Designing a minibinder for the acyl carrier protein AcpK

The target is AcpK, a polyketide biosynthesis acyl carrier protein from Actinomycetes: MNEAEIFALIRAQLIEIVPEAADVEITLDHSMRDLGANSIDRMDVVITVQDELGIKVPNAELTRANDLRSLVELFSAHASAHA

The starting design is a 65-residue minibinder: RPRPPAANRTPAETLEDAVHIFRRYRALHGAAGAAESFIRFLDDYDEGDHSPEMMERIRQAVRAE

Folding the sequences together gives this model.
């Protein structure tokens, strides 16, 4: 799964969990916090994406990913390592 | 289940969501130390989004699972 597909997955999960995020044109420079996601919402998104991708990402790396670009790159790197 | 907008979520709904998410986290990472690692993750991820009281309620509920 390439970075564009991972971004689309994150976007879809974010909108499902935080419906008001659909009112914004979501970009890689947004953070989930900027889009209305509280800490529980953000955990839900990242745990769900890990489950969907079949990967485990260290929690410390997730907390350091401050925008969607960083998050996509992080998930992409881990998904590639499982190939 | 779709979550209501953030402004409409009750403390009980927040707690229920946290427990549900923890169970999925535990399934993904395994049971050993899952509560402690989840709580640490939440504590690091929460940037004042929830009151100290709400955070403690979440910790207690997760530890009881």
């Amino acid at each position: 799964m390439n970075e564009a597909e991972i971004f689309a997955l994150i976007r879809a999960q974010l909108i499902e969990i935080v419906p008001e995020a659909a009112d914004v044109e979501i970009t890689l420079d947004h953070s989930m916090r900027d889009l209305g996601a509280n800490s529980i919402d953000r955990m839900d998104v990242v745990i769900t994406v890990q489950d969907e991708l079949g990967i485990k990402v260290p929690n410390a790396e997730l907390t350091r990913a401050n925008d969607l670009r960083s998050l996509v790159e992080l998930f992409s790197a881990h998904a590639s390592a499982h190939a | 289940r779709p979550r209501p907008p953030a402004a409409n979520r009750t403390p009980a709904e927040t707690l229920e969501d946290a427990v549900h998410i923890f169970r999925r986290y535990r399934a993904l990472h395994g049971a050993a130390g899952a509560a402690e690692s989840f709580i640490r993750f939440l504590d690091d991820y929460d940037e004042g989004d929830h009151s100290p009281e709400m955070m403690e309620r979440i910790r207690q509920a997760v530890r009881a699972e």

The site centres on the target helix carrying Ser39 to Asp51, where hydrophobic Ile40, Met43 and Ile47 lie among charged Asp41, Arg42 and Asp44. Target Arg33, Asn59, Leu62 and Thr63 extend this surface. All structures and outcomes here come from computational prediction, and none has been measured.

Round 1. Binder Ile21, in helix 1, rests against target Ile40 and Asp44. Is binding preserved, improved or reduced following Ile21→Arg? Prediction: Greatly reduced, so Ile21 stays. Arginine forms a salt bridge with target Asp44, but binder Leu42 and Ala6 lose contacts. The long, charged side chain probably fits this partly hydrophobic spot poorly.

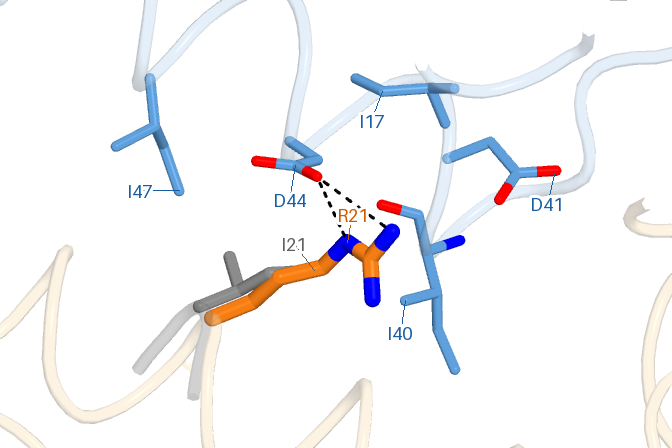
Ile21→Arg near target Ile40 and Asp44, with the old side chain gray, the new one orange and target residues blue. Each close-up shows one of several predicted models, with close polar atoms joined by dashes; a bond that most other predictions lack is treated as absent in the text.

Round 2. Binder Phe38, in helix 2, touches target Met43. What consequence does Phe38→Tyr have for binding? Prediction: Essentially none, and Phe38 stays. Tyrosine also meets Met43, suggesting that either aromatic ring serves.

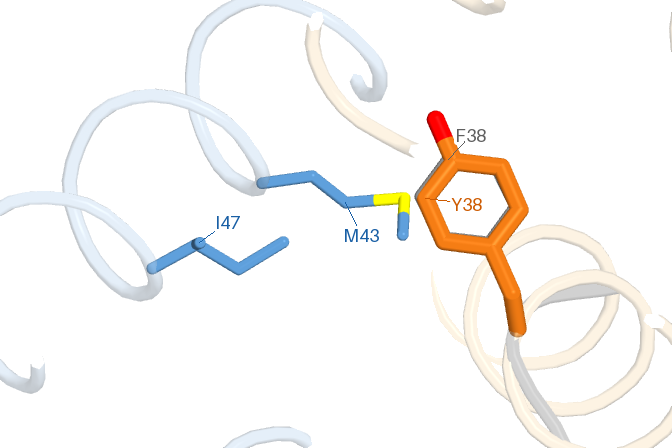
Phe38→Tyr beside target Met43 and Ile47.

Round 3. What does Ile21→Thr, at the position facing target Ile40 and Asp44, do to affinity? Prediction: Raises it, making this the best design so far. Threonine contacts target Met43 and Asp44, while target Ile40 gains binder Ala18 as a neighbour and loses His50 and Ile58. A smaller side chain may let helix 1 settle more comfortably.

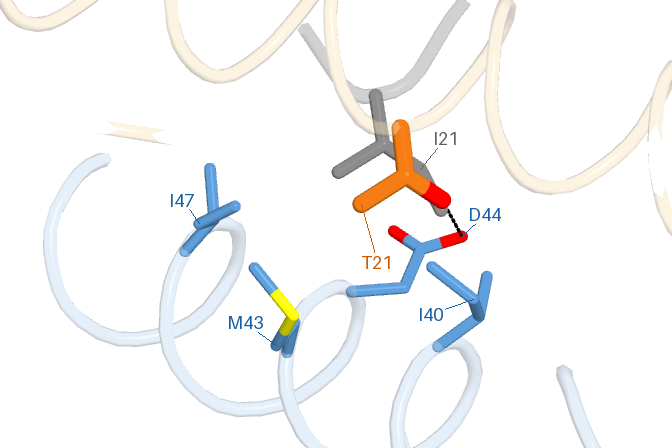
Ile21→Thr among target Ile40, Met43 and Asp44.

Round 4. Binder Glu47, in a loop, hydrogen-bonds through its backbone to target Arg33. Should I expect Glu47→Asp to boost binding? Prediction: No, expect no change, so Glu47 remains. Aspartate makes a salt bridge with Arg33, apparently an even trade.

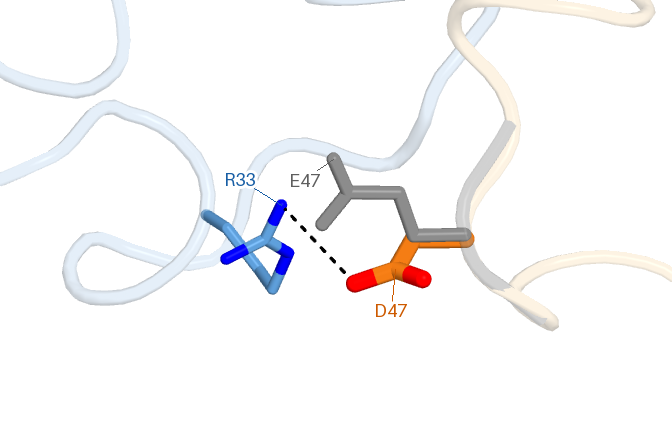
Glu47→Asp beside target Arg33.

Round 5. Binder His29 in helix 1 touches target Lys56, and binder His50 in a loop meets target Asn38 and Ser39. Binder Phe41 in helix 2 lies against target Met43, Val46, Asn59, Leu62 and Thr63. Would a variant with His29→Asn, Phe41→Met and His50→Phe bind less well than the best design so far? Prediction: Yes, less well, and it is dropped. On the target, the asparagine hardly reaches Lys56, the methionine misses Val46 and Thr63, and the phenylalanine gains Ile40 but gives up a hydrogen bond to Ser39. Any of these losses could contribute.

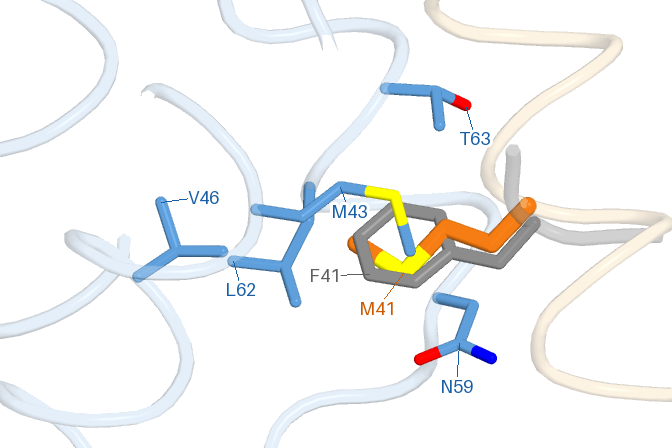
Phe41→Met among target Met43, Val46, Leu62 and Thr63.

Round 6. Binder Pro5, in the opening loop, only grazes target Glu20. True or false: Pro5→Lys would outperform the best design so far? Prediction: False, the two would tie, and Pro5 stays. Lysine lies against Glu20 without forming a salt bridge, which seems to add little.

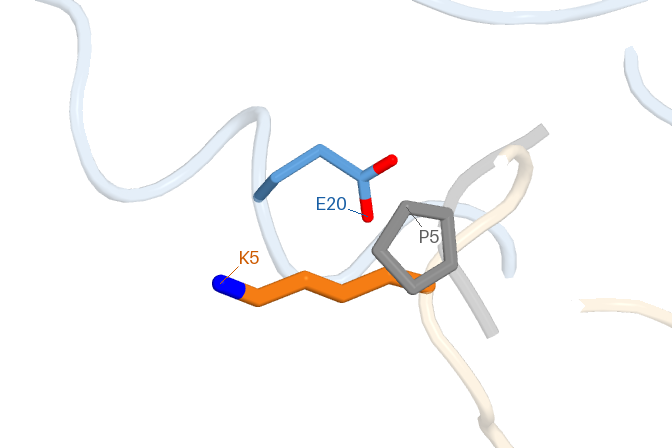
Pro5→Lys beside target Glu20.

Round 7. The binder's own Asp44, in helix 2, scarcely reaches target Thr63. Is binding preserved, improved or reduced following Asp44→Asn? Prediction: Preserved, and the aspartate is retained. Asparagine makes equally little contact, so charge here probably matters little.

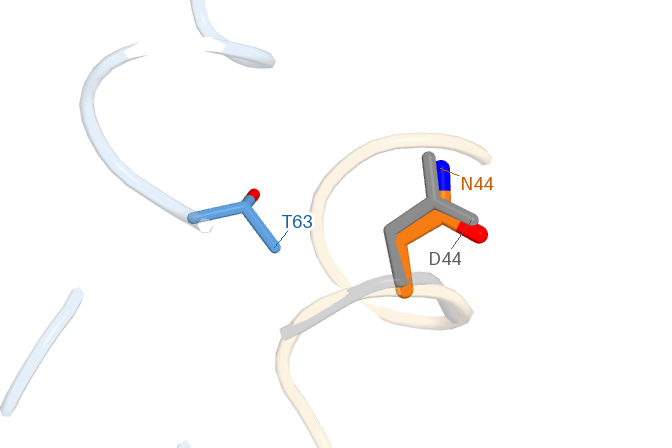
Binder Asp44→Asn near target Thr63.

Round 8. Binder Glu47 still has its backbone bond to target Arg33. What consequence does Glu47→Gln have? Prediction: Binding is about the same, so Glu47 stays. Glutamine keeps that bond, suggesting the negative charge is dispensable.

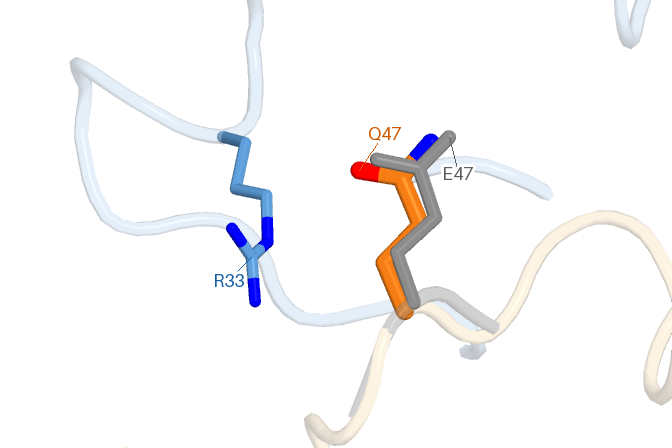
Glu47→Gln beside target Arg33.

Round 9. What does Glu47→Pro, at this same backbone contact with target Arg33, do to affinity? Prediction: Lowers it, and proline is rejected. It touches Arg33 without the hydrogen bond, and binder Asp46 loses its hydrogen bond to target Ser39. Proline's rigid ring may distort the loop.

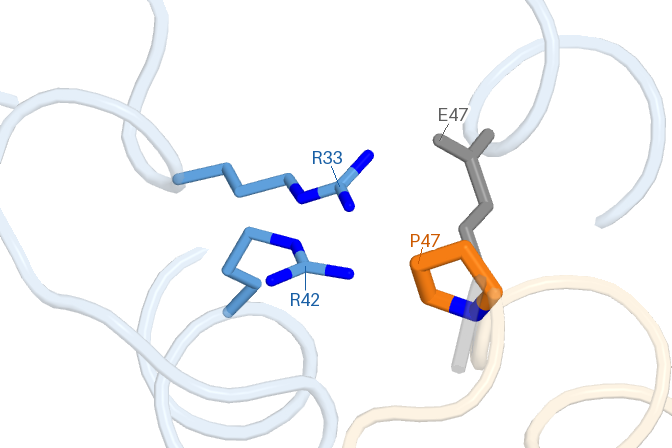
Glu47→Pro near target Arg33 and Arg42.

Round 10. Binder Phe41 spans the target patch around Met43, Val46 and Leu62. Should I expect Phe41→Thr to boost binding? Prediction: No, expect a decline, so Phe41 remains. Threonine keeps target Met43 and hydrogen-bonds to Asn59, but loses Val46, Leu62 and Thr63. It is probably too small to cover the patch.

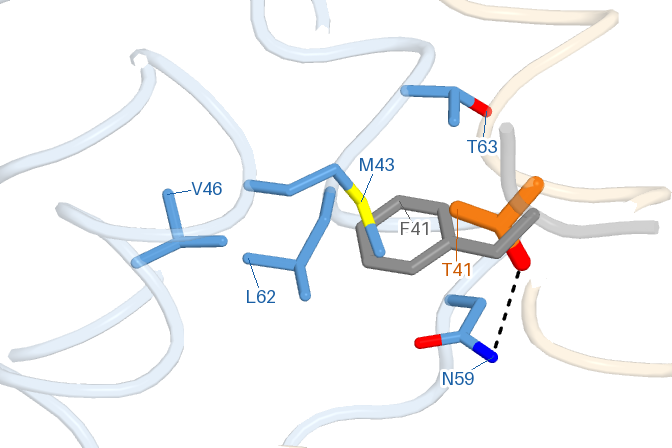
Phe41→Thr among target Met43, Val46, Asn59 and Leu62.

Round 11. Binder Ala18, in helix 1, sits against target Ile40. Would the Ala18→Glu variant bind less well than the best design so far? Prediction: Yes, far less well, and Ala18 stays. Glutamate still touches Ile40, but binder Arg24 loses its salt bridge to target Asp44. Extra bulk and negative charge likely suit neither the hydrophobic Ile40 nor its acidic neighbours.

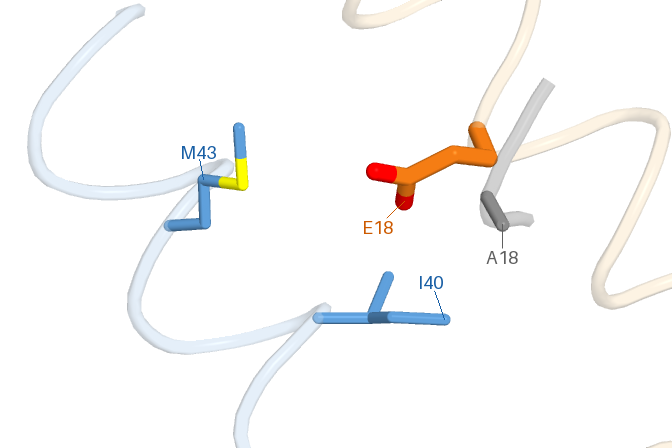
Ala18→Glu near target Ile40 and Met43.

Round 12. Binder Asp17, in helix 1, lies close to target Asp41. True or false: Asp17→Ile would outperform the best design so far? Prediction: True, and it is carried forward. Isoleucine only brushes target Ile40 and Asp41, so the gain probably comes from relieving repulsion between the two acids. Binder Ala6 also reaches target Asn38, while binder Glu47 and Asp49 lose their bonds to target Arg33.

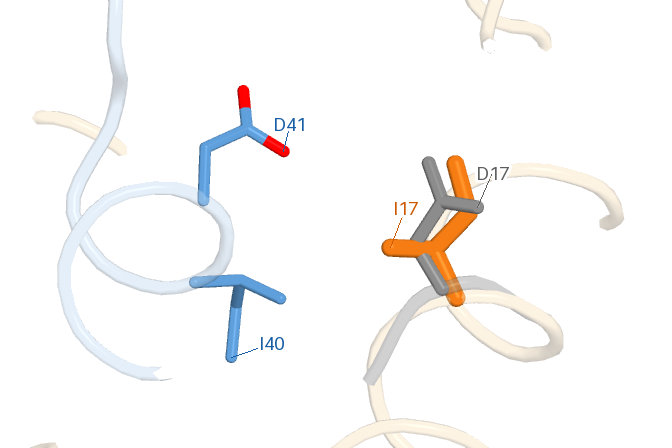
Asp17→Ile beside target Ile40 and Asp41.

Round 13. Binder Thr21 meets target Met43 and Asp44, and binder Phe41 covers the patch around target Leu62. Binder Tyr45, in helix 2, lies against target Arg42, Met43 and Thr63. Is binding preserved, improved or reduced following Thr21→Tyr, Phe41→His and Tyr45→Ser? Prediction: Greatly reduced, and none is kept. On the target, the new tyrosine trades Met43 for Ile40, and the histidine hydrogen-bonds to Thr63 but loses Val46 and Leu62. Serine retains only a backbone bond to target Arg42. Crowding at binder position 21 and lost packing along helix 2 are both plausible causes.

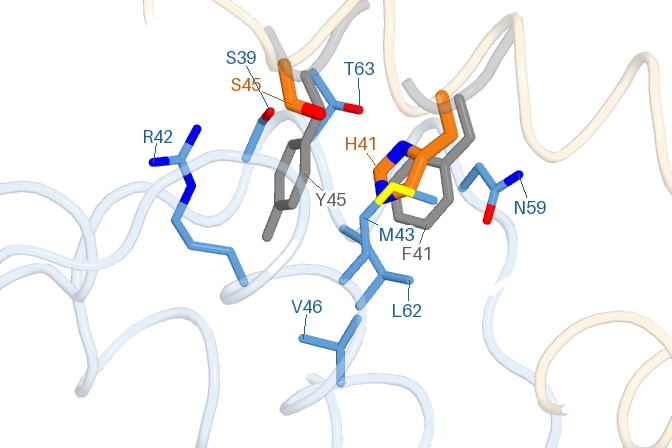
Tyr45→Ser and Phe41→His near target Arg42, Met43, Leu62 and Thr63.

Round 14. Binder Arg24, in helix 1, forms a salt bridge with target Asp44 and a hydrogen bond with Thr48, while binder Thr21 and Phe41 both touch target Met43. What consequence do Thr21→Val, Arg24→Lys and Phe41→Tyr have together? Prediction: Binding becomes stronger, and all three are carried forward. Valine adds target Ile40, lysine keeps both polar links, and tyrosine holds target Met43, Asn59 and Leu62 but not Val46. Valine's compact, hydrophobic shape may help, though no single substitution can be credited.

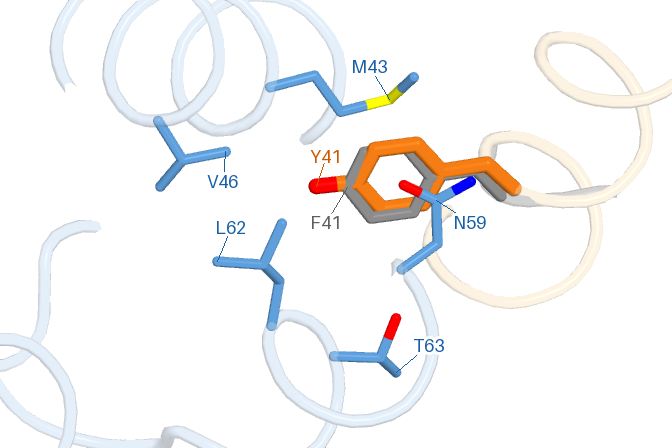
Phe41→Tyr among target Met43, Asn59 and Leu62.

Round 15. Binder Tyr41 covers the patch around target Leu62, while binder Tyr45 and His50 hydrogen-bond to target Arg42 and Ser39, respectively. What do Tyr41→Phe, Tyr45→Met and His50→Phe do to affinity? Prediction: Nothing meaningful, so they are set aside. Binder Phe41 adds target Val46 and Thr63, the methionine still covers target Arg42, Met43 and Thr63, and binder Phe50 touches target Ile40 without the Ser39 bond. Large hydrophobic replacements seem to preserve enough packing, though gains and losses may cancel.

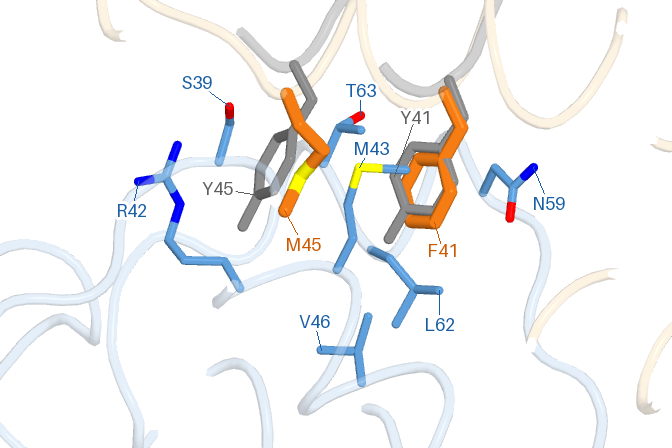
Tyr45→Met and Tyr41→Phe near target Arg42, Met43, Val46 and Thr63.

Round 16. Binder Ile17 lightly touches target Ile40 and Asp41. Should I expect Ile17→Met to boost binding? Prediction: No, expect a steep decline, so isoleucine stays. Methionine reaches target Ile40 and Asp44, while binder Val21 loses Ile40 and binder Arg3 loses its salt bridge to target Asp41. The longer side chain may displace its neighbours.

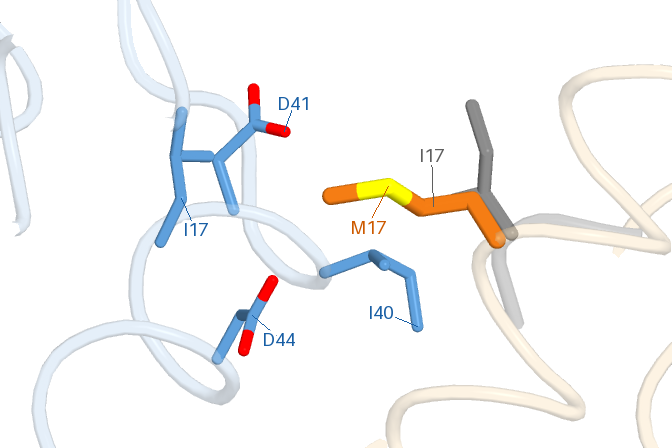
Binder Ile17→Met near target Ile17, Ile40, Asp41 and Asp44.

The best design overall comes from round 14 and differs from the start by Asp17→Ile, Ile21→Val, Arg24→Lys and Phe41→Tyr. It is predicted to bind far better than the start, with a confidently modelled interface.

Its sequence is: RPRPPAANRTPAETLEIAVHVFRKYRALHGAAGAAESFIRYLDDYDEGDHSPEMMERIRQAVRAE

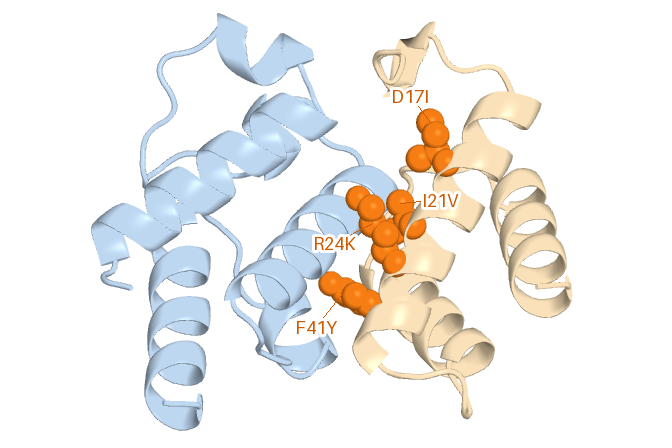
The final complex, with the target pale blue, the binder pale orange and side chains that differ from the start as orange spheres.

What does this target want from a binder? Facing target Ile40, Met43 and Asp44, the predictions favor compact, uncharged side chains on helix 1: Ile17, Ala18 and Val21. On helix 2 they favor large side chains around target Met43, with Phe or Tyr at 38 and 41, and Tyr or possibly Met at 45.

Polar contacts surround this core in the model. Binder Arg3, Arg9 and Lys24 pair with the target's acidic Asp41 and Asp44, while binder Asp46, Asp49 and His50 hold target Ser39. On the binder, the predictions argue against acids at 17 or 18, methionine at 17, arginine and perhaps other bulky residues at 21, a small residue at 41, and proline at 47.